Q: The target is a DUF3562 domain-containing protein from Microbacteriaceae, possibly a single domain of it: MTTEFDQEEVVRQVTDRLREKDPSASPAEVERIVKEEVTELSTKPVTDYVSVLSERAAKKRLKADSK

The starting binder is this nanobody: EVQLVESGGGLVQPGGSLRLSCAASGFTFSNNNMYWVRQAPGKGLEWVATITDDGSKTYYVDSVKGRFTISRDNAKKSLYLQMNSLRAEDTAVYYCARLKFVKDSGGIRLGNFGYRGQGTLVTVSS

Predicted structure:
């Protein structure tokens, strides 16, 4: 089982998961926000799961925009 | 099929400047953060600088801040490192790198700088 992949694939997987959970959000906006969060987390020595942290942060930003 | 080819290294005096280049192929360059890492003789890899996928943000290890500038040209699939005010401690093999990510049962986390080229040697000596 392949367990290594690049940043583009991370963005795709997190985006797909969020779109499944929040179908009312714009697909382009979800991808943009996820890309920003994954990009920022990848600049730092993060020991936790980047997919979990990026999804949480993106969801929070998407919710804020809907207000 | 992924290739990163570093160039521009050489021998330079303390206080001097060099510009390193990296040619990328085999992956979507514009969708990846890019990194410079270096390895001094007999030591492990040291992270030097990061540039985001669109080039909007840059980060540096404290020891090079204000002296090194990372940049990229996504149209040319190229990464650069401008090194000014070079010091003896900057002597190392410099690698152009991108980050591996690892998936396990808990999610996806950062891996290592395993996606890197053969490196280019920078020697700073009087």
């Amino acid at each position: 089982m392949t367990t290594e992949f690049d940043q583009e694939e991370v963005v795709r997987q997190v985006t797909d998961r969020l779109r499944e959970k929040d179908p009312s959000a714009s697909p382009a906006e979800v991808e943009r926000i996820v890309k920003e969060e994954v990009t920022e987390l990848s600049t730092k020595p993060v020991t936790d799961y980047v997919s979990v942290l990026s999804e949480r942060a993106a969801k929070k930003r998407l919710k804020a925009d809907s207000k | 099929e992924v290739q990163l080819v570093e160039s521009g290294g050489g021998l330079v005096q303390p206080g001097g400047s060099l510009r390193l280049s990296c040619a990328a192929s085999g992956f979507t360059f514009s969708n990846n953060n890019m990194y410079w890492v270096r390895q001094a003789p007999g030591k492990g890899l040291e992270w030097v600088a990061t540039i985001t996928d669109d080039g909007s943000k840059t980060y540096y290890v404290d020891s090079v801040k204000g002296r090194f500038t990372i940049s990229r040209d996504n149209a040319k699939k190229s990464l650069y490192l401008q090194m000014n005010s070079l010091r003896a401690e900057d002597t190392a093999v410099y690698y152009c790198a991108r980050l591996k990510f690892v998936k396990d049962s808990g999610g996806i986390r950062l891996g290592n700088f395993g996606y890197r080229g053969q490196g280019t040697l920078v020697t700073v000596s009087s």

Where is the site?

A: It spans the target's N-terminal stretch, from M1 to Q13, and a region of helix and loop from K35 to V52. Numbering runs sequentially along each chain, without an antibody scheme. All structures and binding outcomes here are computed, not measured.

Q: The first step is D53→Y, in the binder's CDR2. What happens?

A: Predicted binding is about the same, so the starting design stays the running best. Neither the aspartate nor the tyrosine version settles into a reliable pose, leaving no contacts to compare.

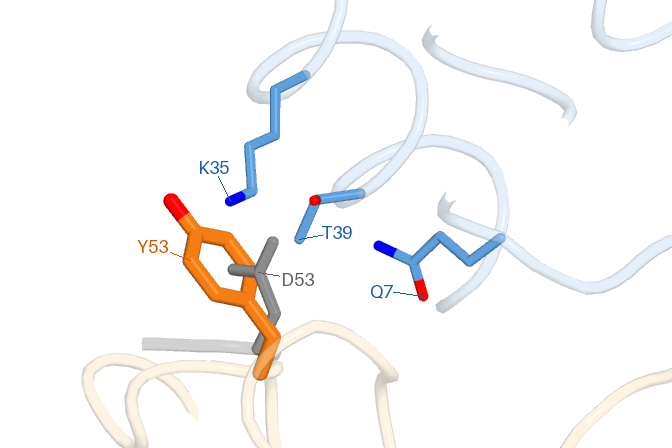
D53→Y near target Q7, K35 and T39, with the old side chain gray, the new one orange and target residues blue. The close-ups each come from a single predicted structure, whose polar contacts are dashed; the description keeps to bonds found in a majority of the models.

Q: What about D104→L with G107→K, both in CDR3?

A: Computed binding goes down, and both are dropped. The pair makes the loop more positive and removes a flexible glycine, but without a dependable structure the cause is unclear.

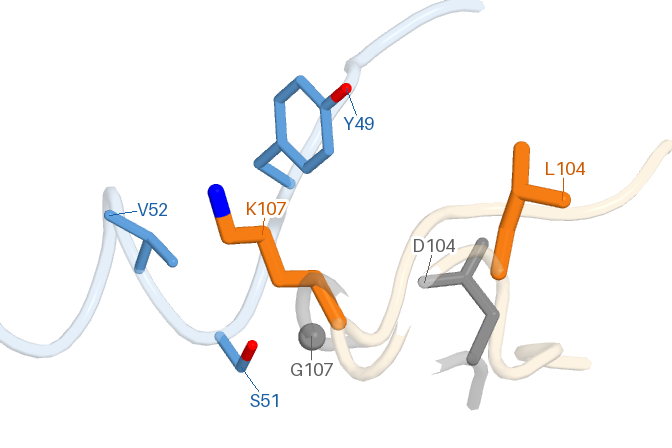
D104→L and G107→K beside target Y49, S51 and V52.

Q: And N33→R in CDR1, together with L110→I in CDR3?

A: This design is predicted to bind worse and is set aside. Its placement on the target is uncertain, and the added charge cannot be separated from the change in branching.

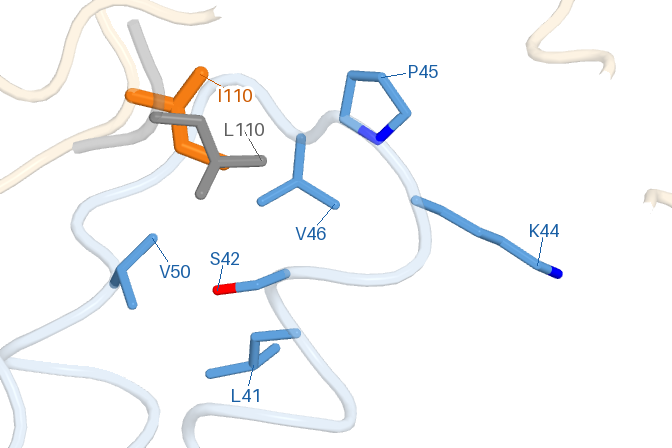
L110→I with target S42, K44, P45 and V46.

Q: How does Y35→R in CDR1 fare?

A: Computed binding hardly moves. Trading the aromatic ring for a positive side chain still gives no convincing pose, so the tyrosine stays.

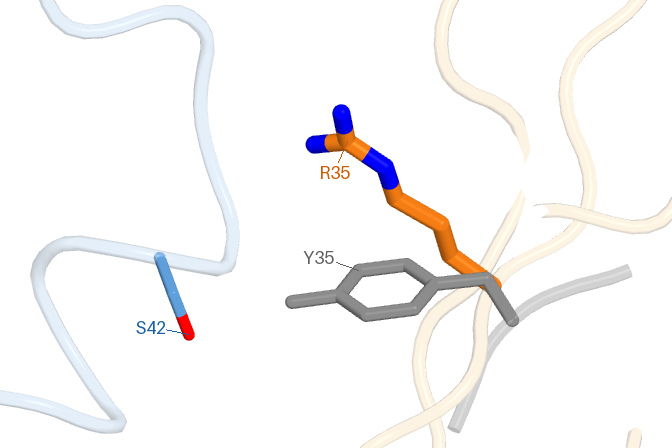
Y35→R next to target S42.

Q: K103→I replaces a charge in CDR3 with a branched hydrocarbon. What follows?

A: Predicted binding is weaker, and the lysine is retained. There are no trustworthy contacts at this step to explain why.

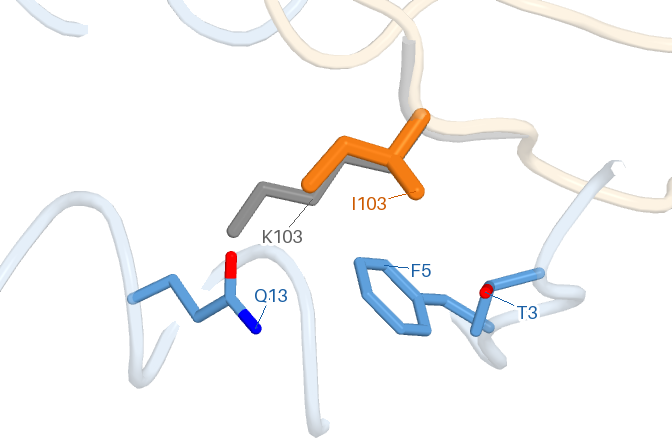
K103→I with target T3, F5 and Q13.

Q: What does F101→R do in the same loop?

A: Computed binding goes down, leaving the starting design as the running best. Losing an aromatic surface may matter, though neither version is placed well enough to tell.

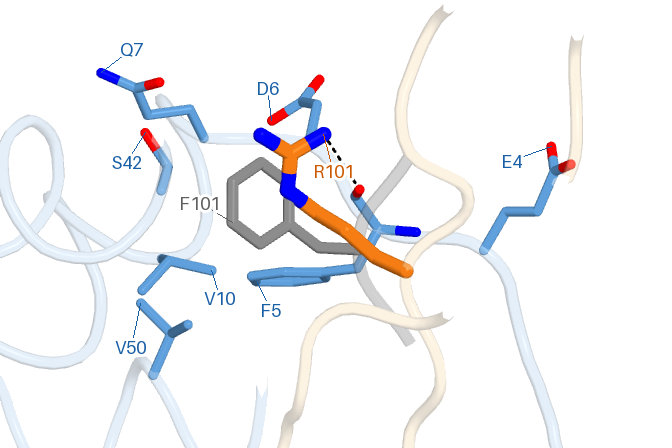
F101→R among target F5, D6, Q7, V10 and V50.

Q: The next step combines D53→T in CDR2 and Y115→W in CDR3. What is the result?

A: Predicted binding is stronger, and this becomes the running best, now with a well-defined pose. Binder W115 lies against target E4, F5 and D6, while binder T53 only grazes target Q7 and T39. The broad indole plausibly suits that N-terminal stretch, but removing the aspartate's charge could also help, so neither mutation gets sole credit.

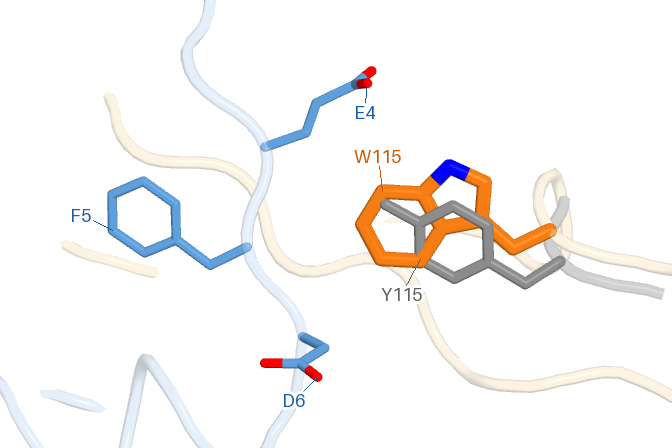
Y115→W beside target E4, F5 and D6.

Q: On that background, what comes of L110→R in CDR3?

A: Computed binding goes up, and the arginine is carried forward. The leucine rests against target S42 and V46. The arginine instead lies along target K44 and P45 and hydrogen-bonds to the K44 backbone. This target loop seems to suit a long side chain that can both pack and donate a hydrogen bond.

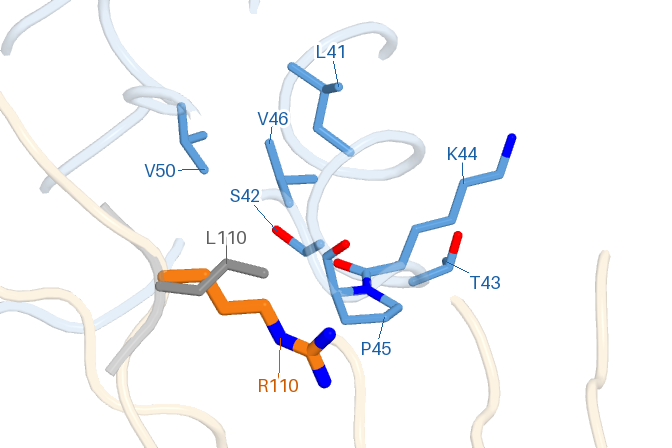
L110→R with target S42, K44, P45 and V46.

Q: What about V102→I, also in CDR3?

A: Predicted binding is essentially unchanged, so the running best keeps valine. The valine skims target T3 and E4, whereas the isoleucine packs against target T2. That closer contact brings no clear benefit here.

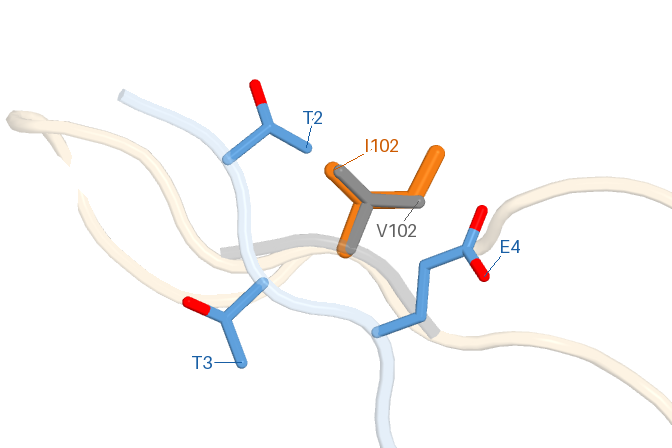
V102→I near target T2, T3 and E4.

Q: And I108→W, further along CDR3?

A: It is predicted to bind far worse and is discarded. Both side chains sit against target F5, V10, Q13 and S51, and both versions keep the backbone hydrogen bonds to target V50 and S51. However, binder K103 loses its hydrogen bond to target Q13. The bulkier ring may disturb its neighbours, although the contacts only partly explain so large a drop.

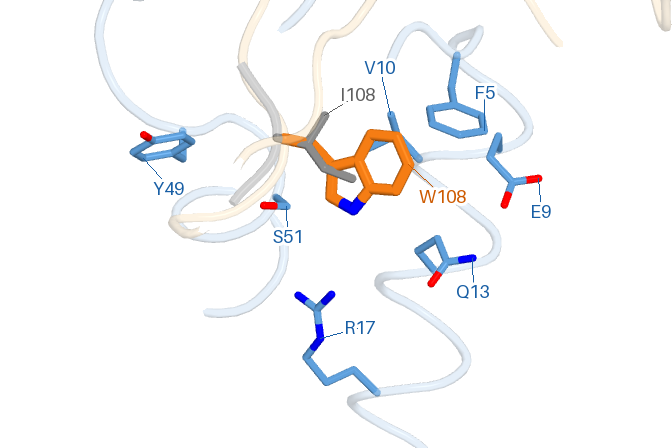
I108→W among target F5, V10, Q13 and S51.

Q: What happens with N33→L in CDR1?

A: Computed binding goes down sharply, so the asparagine stays. Binder N33 packs against target Q7, hydrogen-bonds to it through both backbone and side chain, and also bonds to the backbone of target T39. Leucine is similar in size but lacks the amide, and with it the pose becomes unreliable. That suggests N33 is a polar bridge between the two parts of the site.

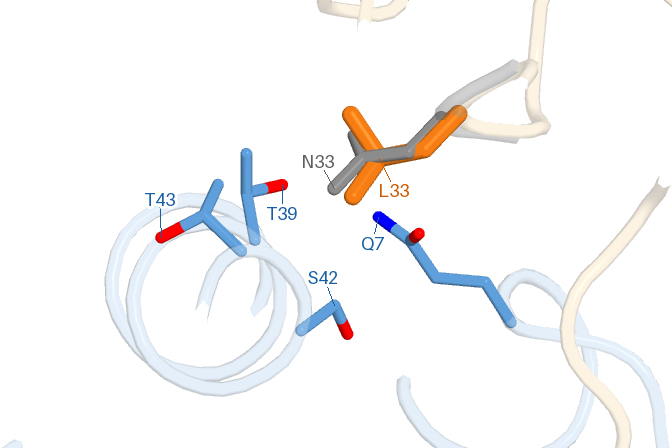
N33→L with target Q7, T39, S42 and T43.

Q: How about N33→Y at the same position?

A: Predicted binding is again far weaker than for the running best, and the mutation is rejected. No dependable pose remains. Tyrosine can form hydrogen bonds, but its hydroxyl sits at the end of a large ring, probably unable to reproduce the short amide's links to target Q7 and T39.

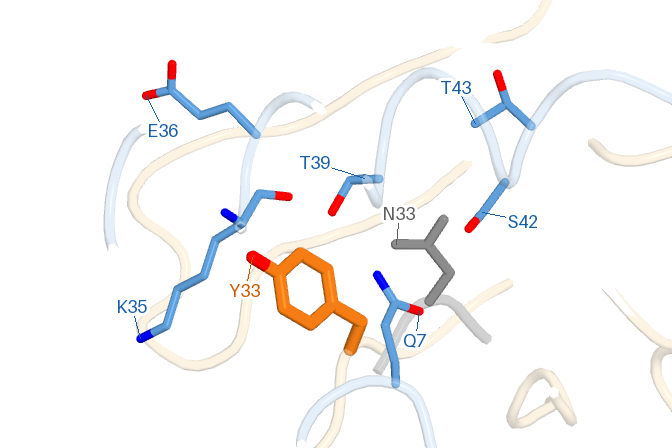
N33→Y with target Q7, K35, E36 and T39.

Q: What about Y35→V in CDR1 plus L99→E in CDR3?

A: The pair is predicted to bind much worse, and neither is kept. In the running best, binder Y35 hydrogen-bonds to the backbone of target S42, and binder L99 packs against that same serine. The mutant has no settled pose. Valine cannot supply the hydroxyl, and glutamate may bury an unpaired charge, so either or both could be responsible.

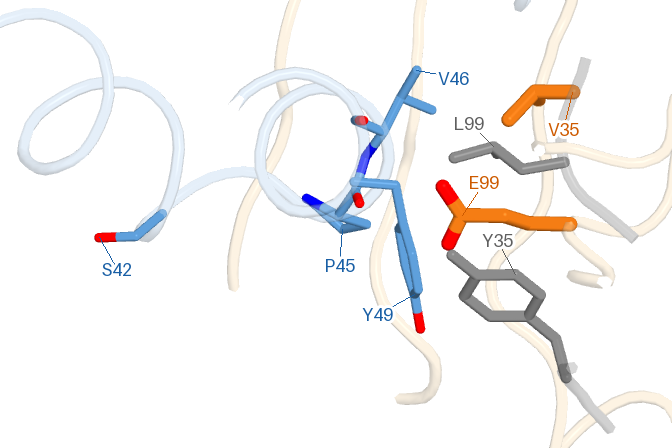
Y35→V and L99→E near target S42, P45, V46 and Y49.

Q: Back in CDR2, what does T53→L do?

A: Predicted binding is stronger, making this the running best. Where threonine only brushes target Q7 and T39, leucine packs against target K35 and T39, and binder N31 gains a hydrogen bond to that lysine. The longer hydrophobic side chain probably reaches the hydrocarbon part of the lysine, which offers a packing surface despite its charged tip.

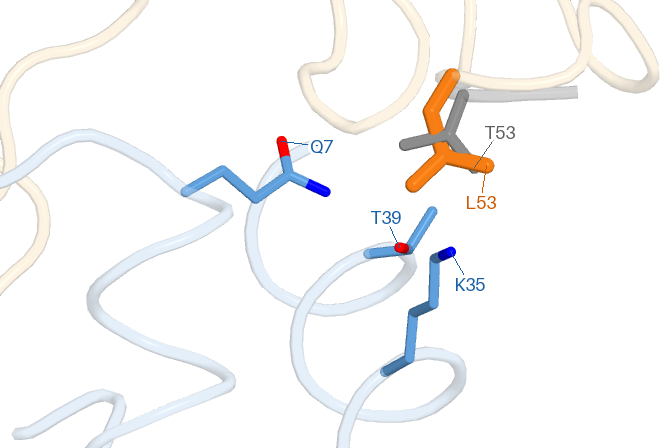
T53→L beside target Q7, K35 and T39.

Q: R110→L restores the original CDR3 residue. How does it compare?

A: Computed binding goes down, so the arginine remains. Leucine touches target V46 and V50 but gives up the packing along target K44 and P45 and the hydrogen bond to the K44 backbone. Binder F101 also loses contact with target V50. Arginine is thus favored over leucine in both backgrounds, consistent with a useful role for that hydrogen bond.

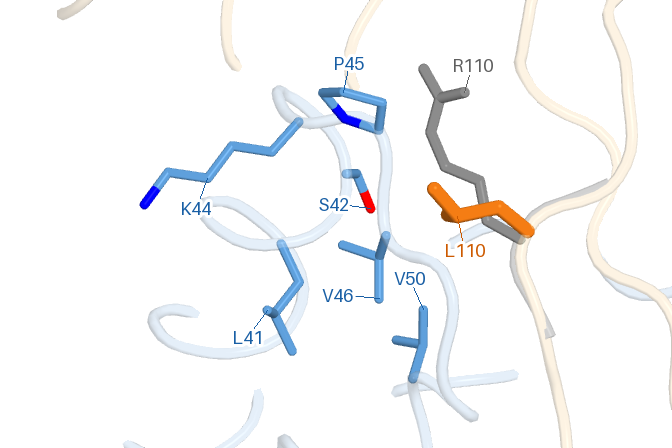
R110→L with target K44, P45, V46 and V50.

Q: What is the effect of G107→D in CDR3?

A: Predicted binding is far weaker, and the glycine is kept. Glycine makes only glancing contact with target Y49 and S51. Aspartate hydrogen-bonds to target S51 and the V52 backbone and packs against V52, while binder R110 gains a backbone hydrogen bond with target T47. But binder K103 loses its bond to target Q13, and binder D104 loses both its bond and its packing with target Y49. The loop apparently rearranges at a cost that outweighs the new contacts.

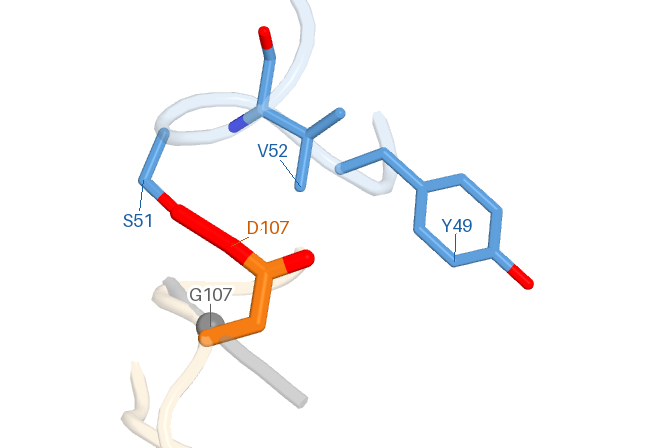
G107→D beside target Y49, S51 and V52.

Q: What does V102→I do now that the binder carries L53?

A: This time computed binding goes up, and the isoleucine joins the running best. Valine only skims target T2, T3 and E4, while isoleucine packs against both T2 and E4. The added carbon may fill a small gap. The earlier, neutral step lacks the close E4 contact, though the contacts do not show why the background changes the fit.

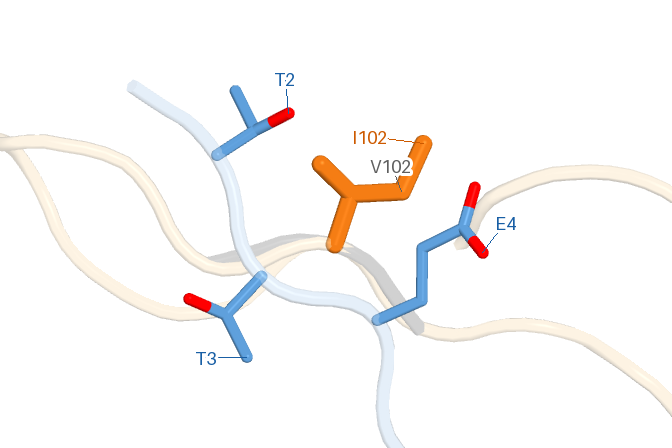
V102→I with target T2, T3 and E4.

Q: Which design is best overall?

A: The one carrying D53→L (by way of threonine), V102→I, L110→R and Y115→W. It is predicted to bind far better than the start, with a confidently modelled interface. Its sequence is: EVQLVESGGGLVQPGGSLRLSCAASGFTFSNNNMYWVRQAPGKGLEWVATITLDGSKTYYVDSVKGRFTISRDNAKKSLYLQMNSLRAEDTAVYYCARLKFIKDSGGIRRGNFGWRGQGTLVTVSS

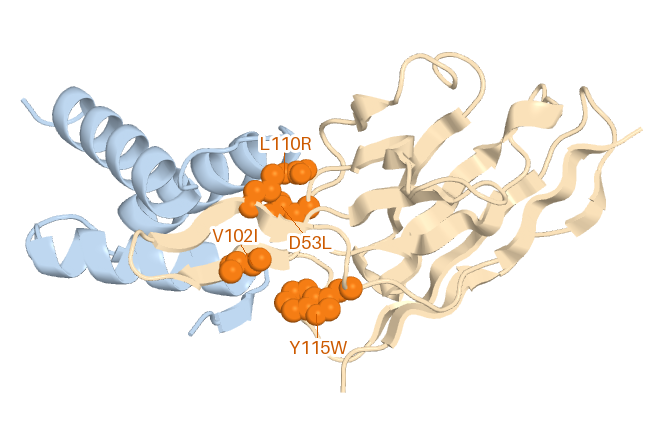
The whole final complex, with the target pale blue, the binder pale orange and side chains that differ from the start as orange spheres.

Q: What does this target want from a binder?

A: The predictions favor a CDR3 that pairs backbone to backbone with the target: binder F101 with target F5, binder K103 with target T3, and binder I108 with target V50 and S51. Around these they favor hydrophobic packing on the target's N-terminal stretch, from binder F101, I102, I108 and W115, and an arginine at 110 to reach the backbone of target K44.

In the other loops, they favor leucine at 53 against target K35 and a small amide at 33 bridging target Q7 and T39. The model also places binder Y35 and L99 on target S42. Salt bridges join binder K57, R98 and K100 to target E40, D6 and E4 respectively, though no step tests them.

The predictions argue against tryptophan's bulk at 108, aspartate in place of glycine at 107, leucine or tyrosine at 33, and valine at 35 combined with glutamate at 99. They favor added packing where a side chain falls short of the target, provided the surrounding hydrogen bonds survive.